# Side-chain replacements in a nanobody modelled against a cyanobacterial YlxR domain

The target is a YlxR domain-containing protein from Cyanobacterium, and the sequence used may represent a single domain. The binding site is largely helical, combining hydrophobic side chains with acidic residues and several lysines. The binder is a nanobody (VHH) of 114 residues.

Target sequence: MRKPNKIKNYRRCISCQKIDHKSNFFRVVKNNAQQIITVDQGMGRSAYICKNVDCVAIAEKKRLAKALKTSIPSDIYQQLWQKLKETKNTVK

Starting nanobody: QVQLVESGGGLVQVGGSLRLSCVVSGSDLPLYLLGWYRQAPGKRREMVADISVTGLATYAGSVKGRFTISRDNAKKTSYLQMNNVKPEDTGVYYCRLLHDDDYWGQGTQVTVSS

Computed backbone of the complex, before any changes:
Amino acid sequence: MRKPNKIKNYRRCISCQKIDHKSNFFRVVKNNAQQIITVDQGMGRSAYICKNVDCVAIAEKKRLAKALKTSIPSDIYQQLWQKLKETKNTVK
Amino acid sequence: QVQLVESGGGLVQVGGSLRLSCVVSGSDLPLYLLGWYRQAPGKRREMVADISVTGLATYAGSVKGRFTISRDNAKKTSYLQMNNVKPEDTGVYYCRLLHDDDYWGQGTQVTVSS
Repeated sequence: MRKPNKIKNYRRCISCQKIDHKSNFFRVVKNNAQQIITVDQGMGRSAYICKNVDCVAIAEKKRLAKALKTSIPSDIYQQLWQKLKETKNTVK
Repeated sequence: QVQLVESGGGLVQVGGSLRLSCVVSGSDLPLYLLGWYRQAPGKRREMVADISVTGLATYAGSVKGRFTISRDNAKKTSYLQMNNVKPEDTGVYYCRLLHDDDYWGQGTQVTVSS
């Protein structure tokens, strides 16, 4: 379908399939030319993940590697978990 | 109601070992990320280690190589094995479950004596 969504900049989460504005997701990017994987920056094939523990866990198990058609370095998952931890107040 | 209960704290001599346990009860919540934090008097609570549902562990630089985090999903338990302890490891150790809400235990005191 050429136009299933009338609103620009909306994406689908690879873990739960929710559609939302791309700014509300983590973005994991595979640069096809350099085979480098980055979080929230870069250009190339992208996978979008809701910013919650359920969706990050699902992505870690299988969905992210499947979406980007490559193995994912463990530091990428560590970055995603770190970003989630940063959204919580851990200081008393 | 979710509860996290730490145990295993106490007095340990410099260079010794201690194993902390954290049991999660009161919910069927997925235990996706379990962690250990510590707080010394007058300091901010700091991350020590965490472990994801797939077993991916992350450590603070100050404990890497000395501490090991592990989990037993059947027992809903997280462990922190503390080896070669140092005086700077003294503090209250807190278990954490990262979820939509942030869940913390009440803490267990670890005191490293010379």

Numbering is sequential along each chain and follows no antibody scheme. All structures and outcomes are computed, so statements about binding describe the predicted quality of an interface, untested by experiment.

In the starting model, the nanobody's CDR1 lies against the target's Val53, Asp54, Ala57, Trp81 and Lys85. CDR2 meets the target's Glu60, Lys61, Tyr77, Gln78, Trp81 and Lys85, while CDR3 reaches its Val53 and Lys88. Each mutant is made from the current lead and compared with it, beginning with this design. All replacements are in the nanobody.

## Phenylalanine in place of Tyr32, alanine in place of Asp50, tyrosine in place of Leu56 and glycine in place of Leu98

This mutant, altered in all three CDRs, is predicted to bind far more weakly and yields no reliable pose. It removes the Tyr32 hydroxyl, a likely partner for target Asp54, and the Asp50 charge that pairs with target Lys85. It also enlarges Leu56 beside target Tyr77 and Gln78, and deletes the Leu98 side chain from target Val53 and Lys88. No single replacement can be blamed.

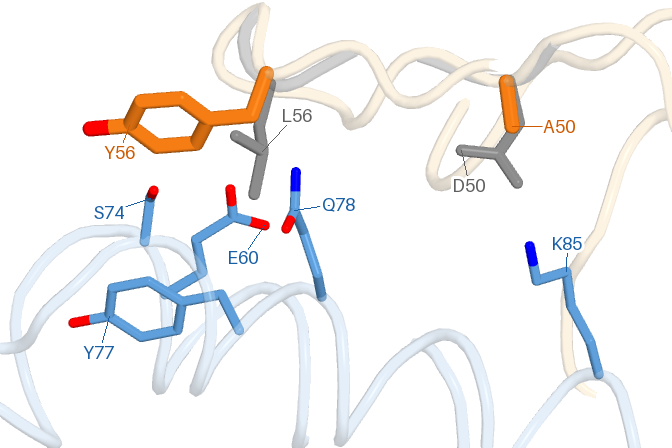
Tyrosine at 56 and alanine at 50, overlaid on the earlier pose near target Tyr77, Gln78 and Lys85, with old side chains gray, new ones orange and target residues blue. These views use one predicted model apiece and draw its polar contacts as dashes; the discussion ignores those that don't recur across predictions.

## Tryptophan in place of Asp50 and glutamate in place of Asp100

Predicted affinity is much lower with this pair, and the complex cannot be modelled with confidence. Tryptophan in CDR2 cannot preserve the salt bridge to target Lys85. In CDR3, Asp100 hydrogen-bonds through its backbone to target Lys88 but sits near the like charge of target Asp54, a repulsion that glutamate may retain.

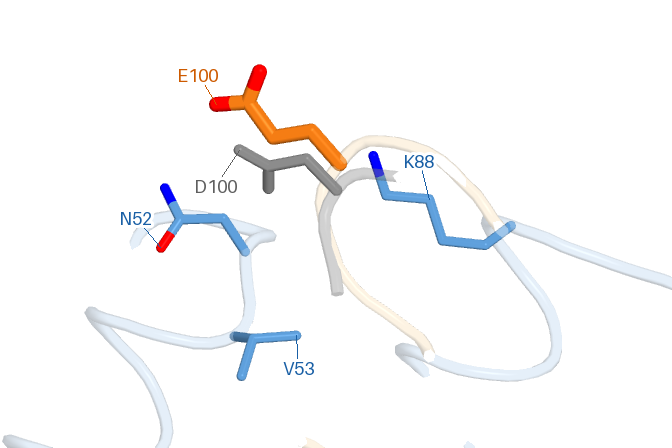
Glutamate in place of Asp100, with target Asn52, Val53 and Lys88.

## Threonine in place of Asp28, tyrosine in place of Leu31, threonine in place of Ser52 and phenylalanine in place of Val53

Together these CDR1 and CDR2 replacements are predicted to boost binding, and the mutant becomes the current lead. Leu31 had no persistent partner, whereas the larger, flat tyrosine rests against target Ala57, Ile58 and Lys61. Thr52 keeps serine's hydrogen bond to target Glu60 and its contact with Trp81. Position 28 stays off the interface, and Phe53 gives up valine's contact with target Lys61.

Elsewhere, Leu56 reaches target Glu60, and His99 takes over from Tyr32 in hydrogen-bonding to target Asp54. Tyr31 is a plausible source of the gain, although this mutant does not isolate it.

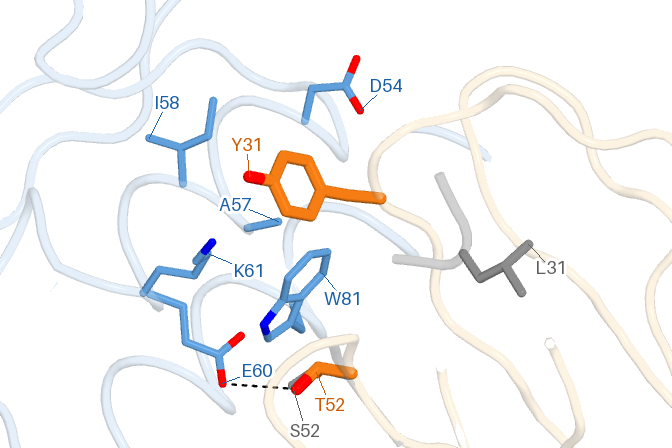
Tyrosine at 31 and threonine at 52 near target Ala57, Ile58, Glu60, Lys61 and Trp81, with the old binder overlaid on the new pose.

## Arginine in place of Tyr32 and tyrosine in place of Leu98

These replacements are predicted to diminish binding greatly, and the nanobody docks differently. In CDR1, Tyr32 only grazed target Val53, while arginine forms a salt bridge with target Glu60 and lies against Trp81. In CDR3, position 98 leaves target Lys85 and Lys88 for Lys61. The new salt bridge apparently does not compensate for losing the original arrangement.

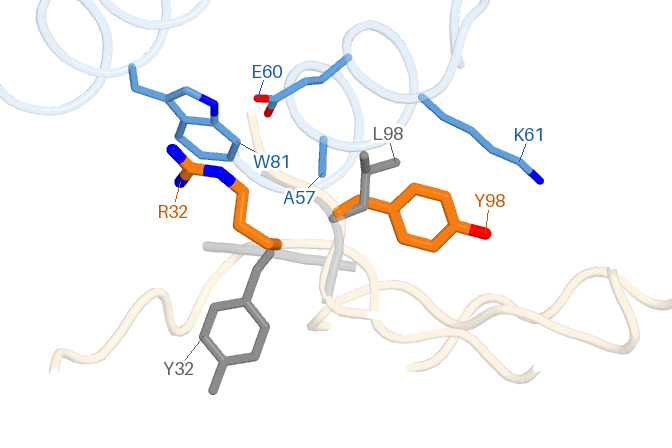
Arginine at 32 and tyrosine at 98 near target Glu60, Lys61 and Trp81, with the old binder overlaid on the new pose.

## Methionine in place of Leu33

With methionine at this CDR1 position, predicted affinity is lower. The side chain still meets target Trp81 but exchanges Val53 for Lys85. Leu56 loses target Glu60, and the backbones of His99 and Asp100 lose their hydrogen bonds to target Lys88. Branched leucine may seat the surrounding loops better than the more flexible methionine.

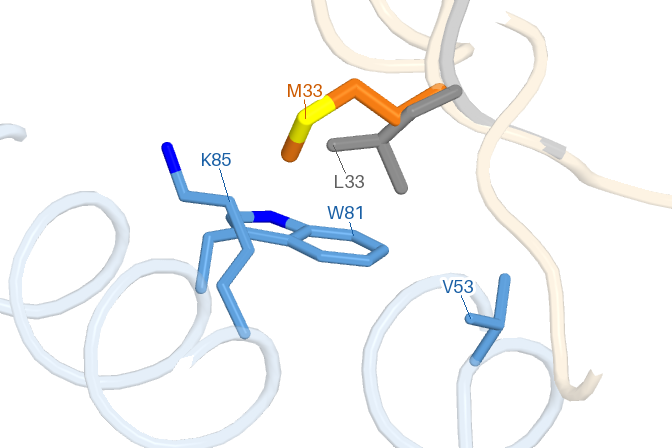
Methionine in place of Leu33, with target Val53, Trp81 and Lys85.

## Phenylalanine in place of Tyr31, phenylalanine in place of Leu33, arginine in place of Thr54 and glutamate in place of Asp101

The combination is predicted to bind much more weakly, with no dependable placement on the target. In CDR1, it strips the hydroxyl from Tyr31 and puts a bulky ring where Leu33 met target Val53 and Trp81. In CDR2, Thr54 had hydrogen-bonded to target Glu60, and arginine might crowd that site or repel target Lys61. Asp101 in CDR3 only brushed target Lys88. These effects cannot be separated.

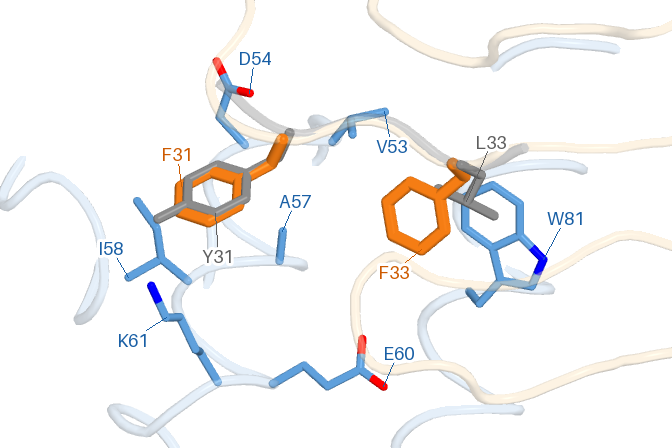
Phenylalanines at 31 and 33, with target Val53, Ala57, Ile58, Lys61 and Trp81.

## Lysine in place of Pro30 and asparagine in place of Arg96

Predicted affinity is higher, making this mutant the current lead. Neither new residue contacts the target consistently, and Pro30 in CDR1 had only skimmed target Asp54. The gains appear elsewhere: Leu33 meets target Lys85, the Ala57 backbone hydrogen-bonds to target Gln78, and His99 rests against target Asp54. The effect seems indirect, perhaps through loop shape or the removal of a CDR3 positive charge near target lysines.

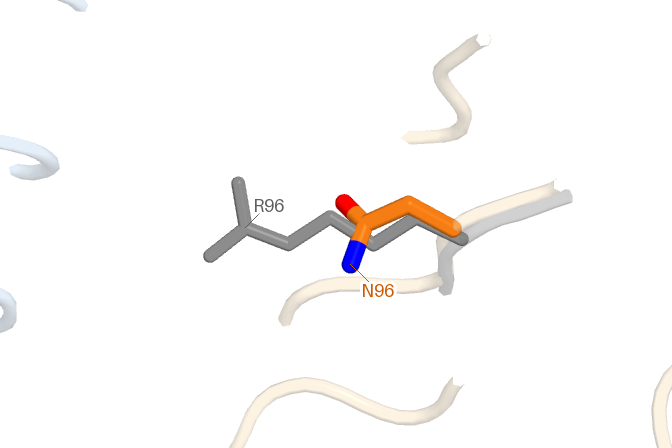
Asparagine in place of Arg96, with no target residue close enough to draw.

## Histidine in place of Leu56

Histidine in this CDR2 position is predicted to diminish binding sharply. Leucine spans target Glu60, Tyr77 and Gln78, but histidine retains only Gln78. Nearby, Thr52 loses its hydrogen bond and packing with target Glu60, and Thr54 loses target Lys61. Although Leu33 regains target Val53, the polar ring seems a poor substitute for an aliphatic side chain that supports its neighbours.

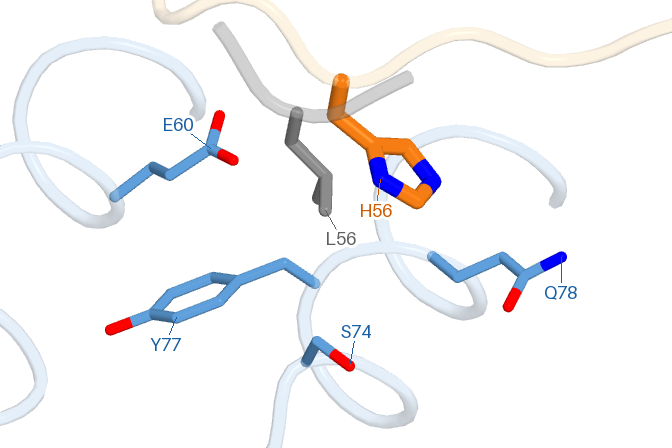
Histidine in place of Leu56, with target Glu60, Tyr77 and Gln78.

## Asparagine in place of Tyr32, threonine in place of Leu33, arginine in place of Leu56 and isoleucine in place of Leu98

Predicted affinity is far lower for this mutant, which has no trustworthy docked model. Besides shrinking Tyr32, it alters the leucine in each CDR that packs against the target: Leu33 at Lys85, Leu56 at Glu60, Tyr77 and Gln78, and Leu98 at Lys85 and Lys88. Lost hydrophobic fit is a reasonable but unconfirmed explanation.

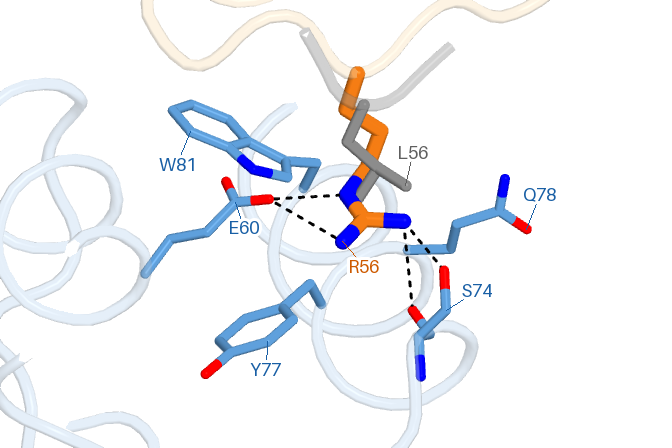
Arginine in place of Leu56, with target Glu60, Tyr77, Gln78 and Trp81.

## Tyrosine in place of Ala57

Tyrosine at this CDR2 site is predicted to diminish binding. Alanine's backbone hydrogen bond to target Gln78 gives way to a marginal contact, and Thr52 no longer packs against target Glu60. The ring finds no compensating partner and may displace the backbone.

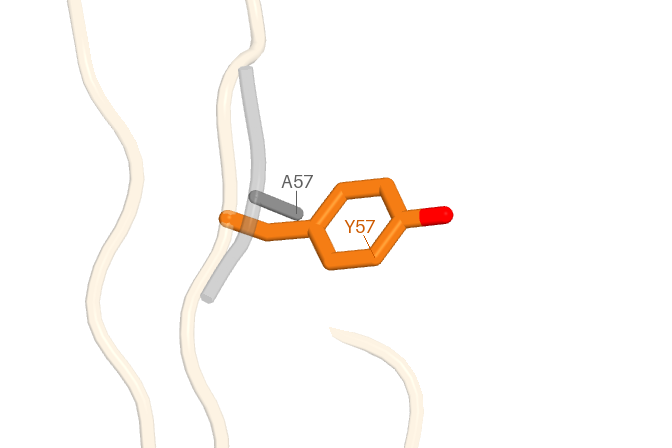
Tyrosine in place of Ala57, with no target residue close enough to draw.

## Valine in place of Asp50

The valine mutant is predicted to bind far more weakly. The CDR2 salt bridge to target Lys85 is reduced to a glancing contact. Leu33 shifts from that lysine to target Val53, and Ala57 loses its backbone hydrogen bond to target Gln78. This isolated replacement suggests that the negative charge anchors the region.

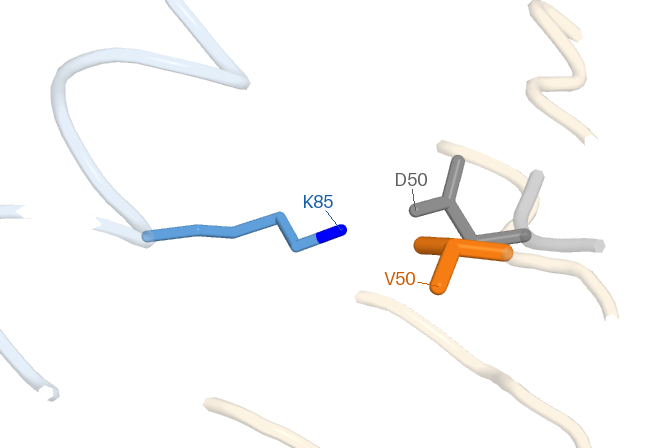
Valine in place of Asp50, with target Lys85.

## Phenylalanine in place of Leu29

With phenylalanine here in CDR1, the nanobody is predicted to bind more tightly, and it becomes the current lead. Neither side chain engages the target, yet Thr58 gains a hydrogen bond to target Gln78 and Leu98 gains contact with target Val53. The ring may support the loop internally, but the contacts do not reveal a mechanism.

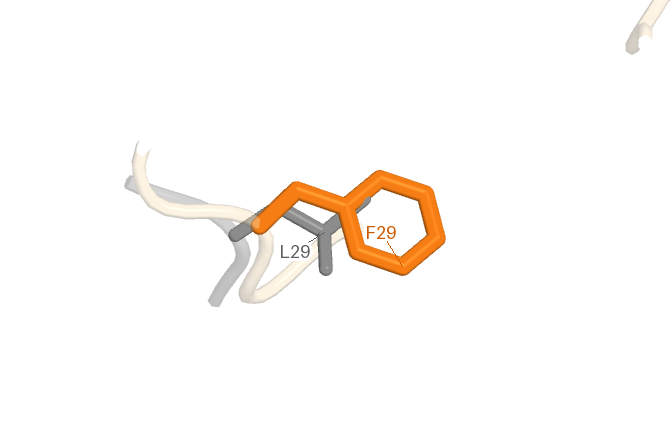
Phenylalanine in place of Leu29, with no target residue close enough to draw.

## Arginine in place of Asn96

On restoring the original CDR3 arginine, predicted affinity is lower. Asparagine stays clear of the target, whereas arginine just reaches target Lys85, where like charges may repel. Asp100 gains a backbone hydrogen bond to target Lys88, but Thr58 loses its bond to target Gln78. This supports a contribution from Asn96 to the earlier paired gain.

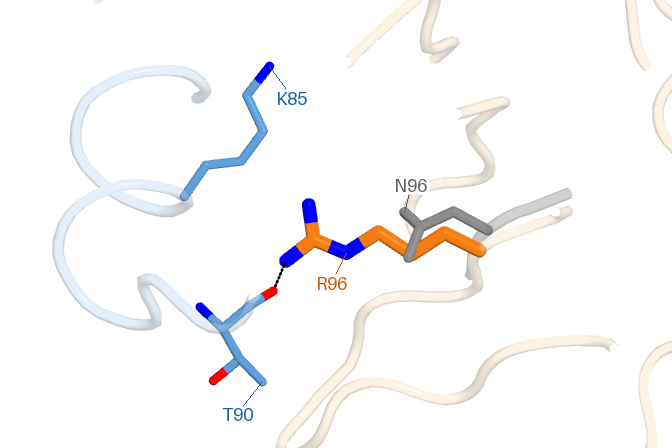
Arginine in place of Asn96, with target Lys85 and Thr90.

## Arginine in place of Tyr32

Introduced alone, this CDR1 arginine is predicted to diminish binding severely and leaves the pose unresolved. Tyrosine's faint contact with target Val53 does not explain so large a loss. The ring may help shape the loop, or the added charge may be unwelcome.

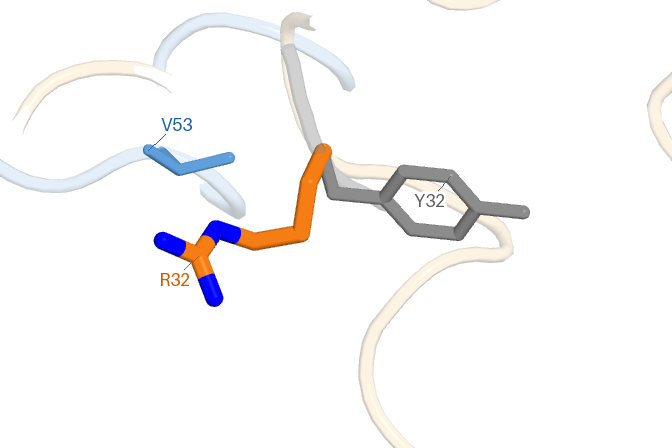
Arginine in place of Tyr32 near target Val53, with the mutant overlaid on the earlier pose.

## Leucine in place of Phe29, serine in place of Thr52, arginine in place of Asn96 and alanine in place of Asp102

This mutant is predicted to bind more weakly. Serine keeps the hydrogen bond to target Glu60 but loses threonine's packing against it, and Arg96 again approaches target Lys85. Alanine in CDR3 drops slight contacts with target Lys88 and Asn89. The Thr58 and Leu98 contacts gained with Phe29 also disappear. The reversions at 29 and 96 could suffice, leaving the other replacements' effects uncertain.

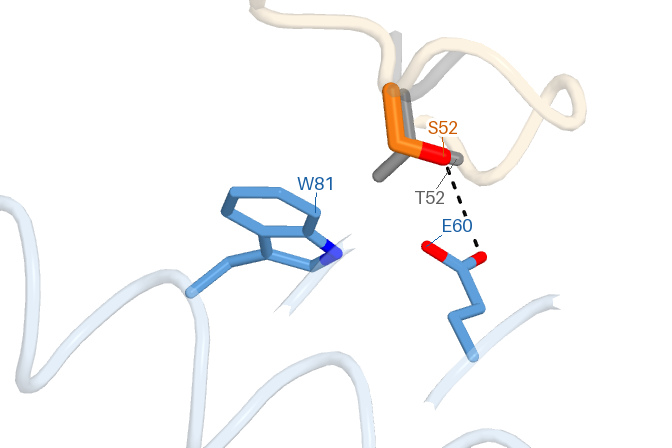
Serine in place of Thr52, with target Glu60 and Trp81.

## Leucine in place of Phe29, leucine in place of Tyr31, aspartate in place of Thr58 and arginine in place of Asn96

Predicted affinity is much lower, and no credible binding mode emerges. Besides reverting 29 and 96, the mutant removes Tyr31, which in the current lead covers target Asp54, Ala57, Ile58 and Lys61 and hydrogen-bonds to that lysine. It also puts a charge where Thr58 in CDR2 bonds to target Gln78. Any of these could contribute.

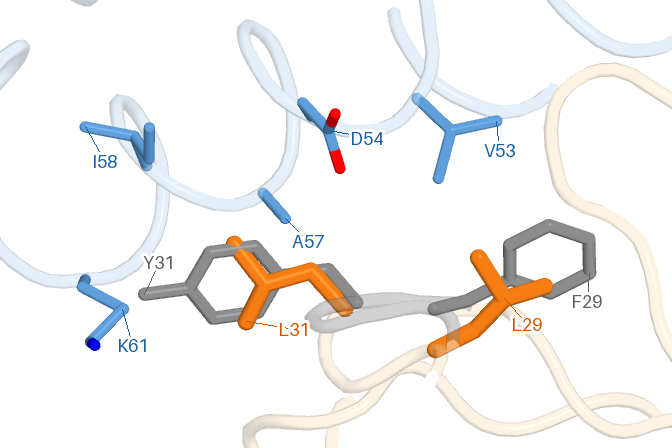
Leucines at 29 and 31, with target Asp54, Ala57, Ile58 and Lys61.

## Glutamate in place of Leu98

This CDR3 replacement is predicted to diminish binding greatly. Glutamate trades leucine's packing against target Val53 and Lys88 for a salt bridge with Lys88, to which the His99 backbone also bonds. However, Leu33 moves from target Lys85 to Val53, Thr52 loses packing with target Glu60, and Ala57 loses its bond to target Gln78. Covering the valine and the lysine's hydrocarbon stem appears more valuable than pairing with the charge.

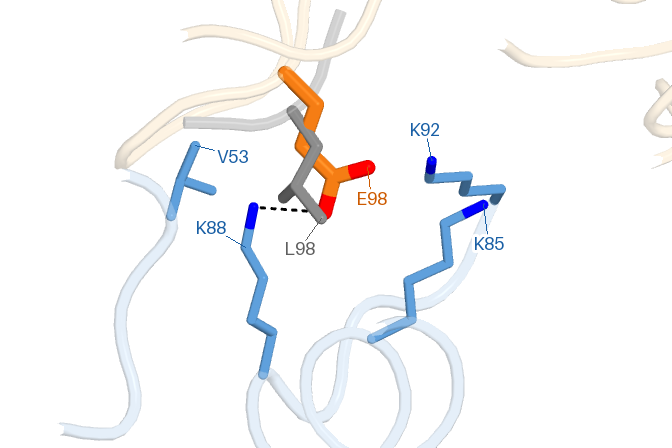
Glutamate in place of Leu98, with target Val53, Lys85, Lys88 and Lys92.

## Leucine in place of Tyr31

With only this CDR1 reversion, the nanobody is predicted to bind far more weakly. Leucine keeps none of tyrosine's contacts with target Asp54, Ala57, Ile58 and Lys61. Tyr32 moves onto target Val53 and Ala57, but Lys30 nears the like charge of target Lys61. Thr54 and Leu56 both lose packing against target Glu60, and Thr54 also loses Lys61. Tyr31 thus appears to secure both its own patch and the neighbouring CDR2.

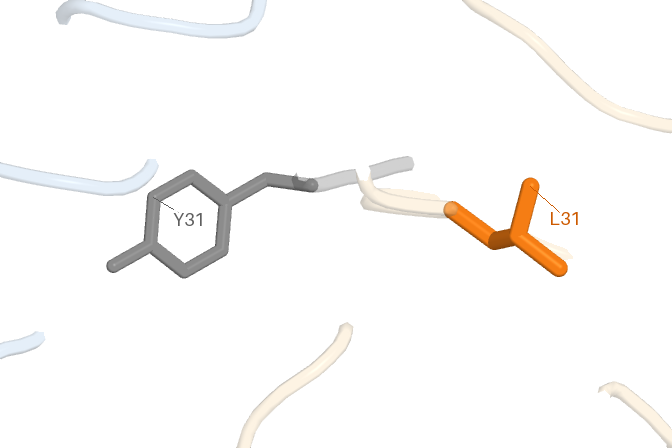
Leucine in place of Tyr31, with the old binder overlaid on the new pose and no target residue close enough to draw.

## Serine in place of Thr58

Predicted affinity is essentially unchanged with serine in this CDR2 position, and the current lead retains threonine. Both residues hydrogen-bond to target Gln78, suggesting that the methyl group is dispensable.

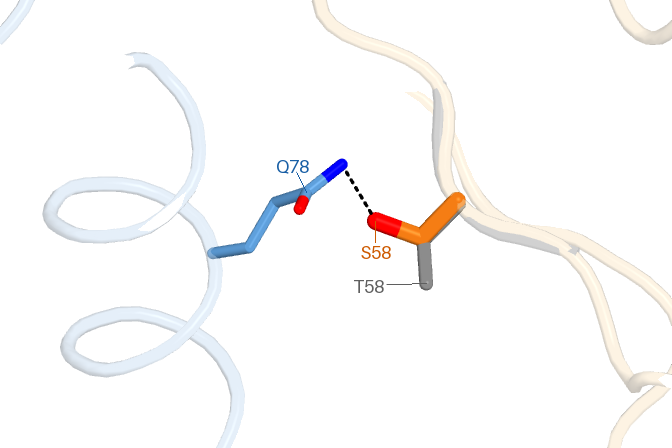
Serine in place of Thr58, with target Gln78.

## The resulting design

The best design overall is the Phe29 mutant, which is predicted to bind far more tightly than the starting nanobody. It carries Thr28, Phe29, Lys30, Tyr31, Thr52, Phe53 and Asn96.

Final nanobody: QVQLVESGGGLVQVGGSLRLSCVVSGSTFKYYLLGWYRQAPGKRREMVADITFTGLATYAGSVKGRFTISRDNAKKTSYLQMNNVKPEDTGVYYCNLLHDDDYWGQGTQVTVSS

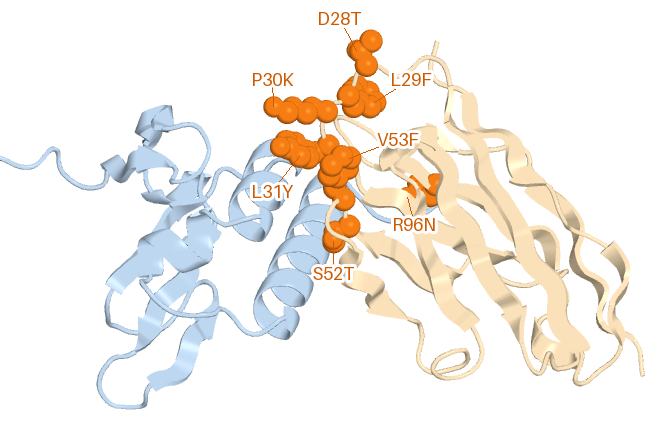
The final complex, with the target pale blue, the binder pale orange and side chains that differ from the start as orange spheres.

## What the predictions favor

The predictions favor a nanobody with tyrosine at 31, lying across target Ala57, Ile58 and Lys61, and aspartate at 50, paired with target Lys85. Leucines suit position 33 against target Trp81 and Lys85, position 56 against target Glu60, Tyr77 and Gln78, and position 98 against target Val53 and Lys88.

Small hydroxyl side chains at 52 and 54 bond to target Glu60, and either serine or threonine at 58 serves target Gln78, alongside the backbone of Ala57. His99 bonds to target Asp54, and framework Tyr37 meets target Val91, although neither is varied. Phe29, Tyr32 and Asn96 are preferred despite little direct contact.

The models disfavor arginine at 32 or 96, methionine at 33, a bulky ring at 57, and loss of the charge at 50 or the ring at 31. They also argue against trading the leucines at 56 and 98 for polar or charged residues, even when a new salt bridge results.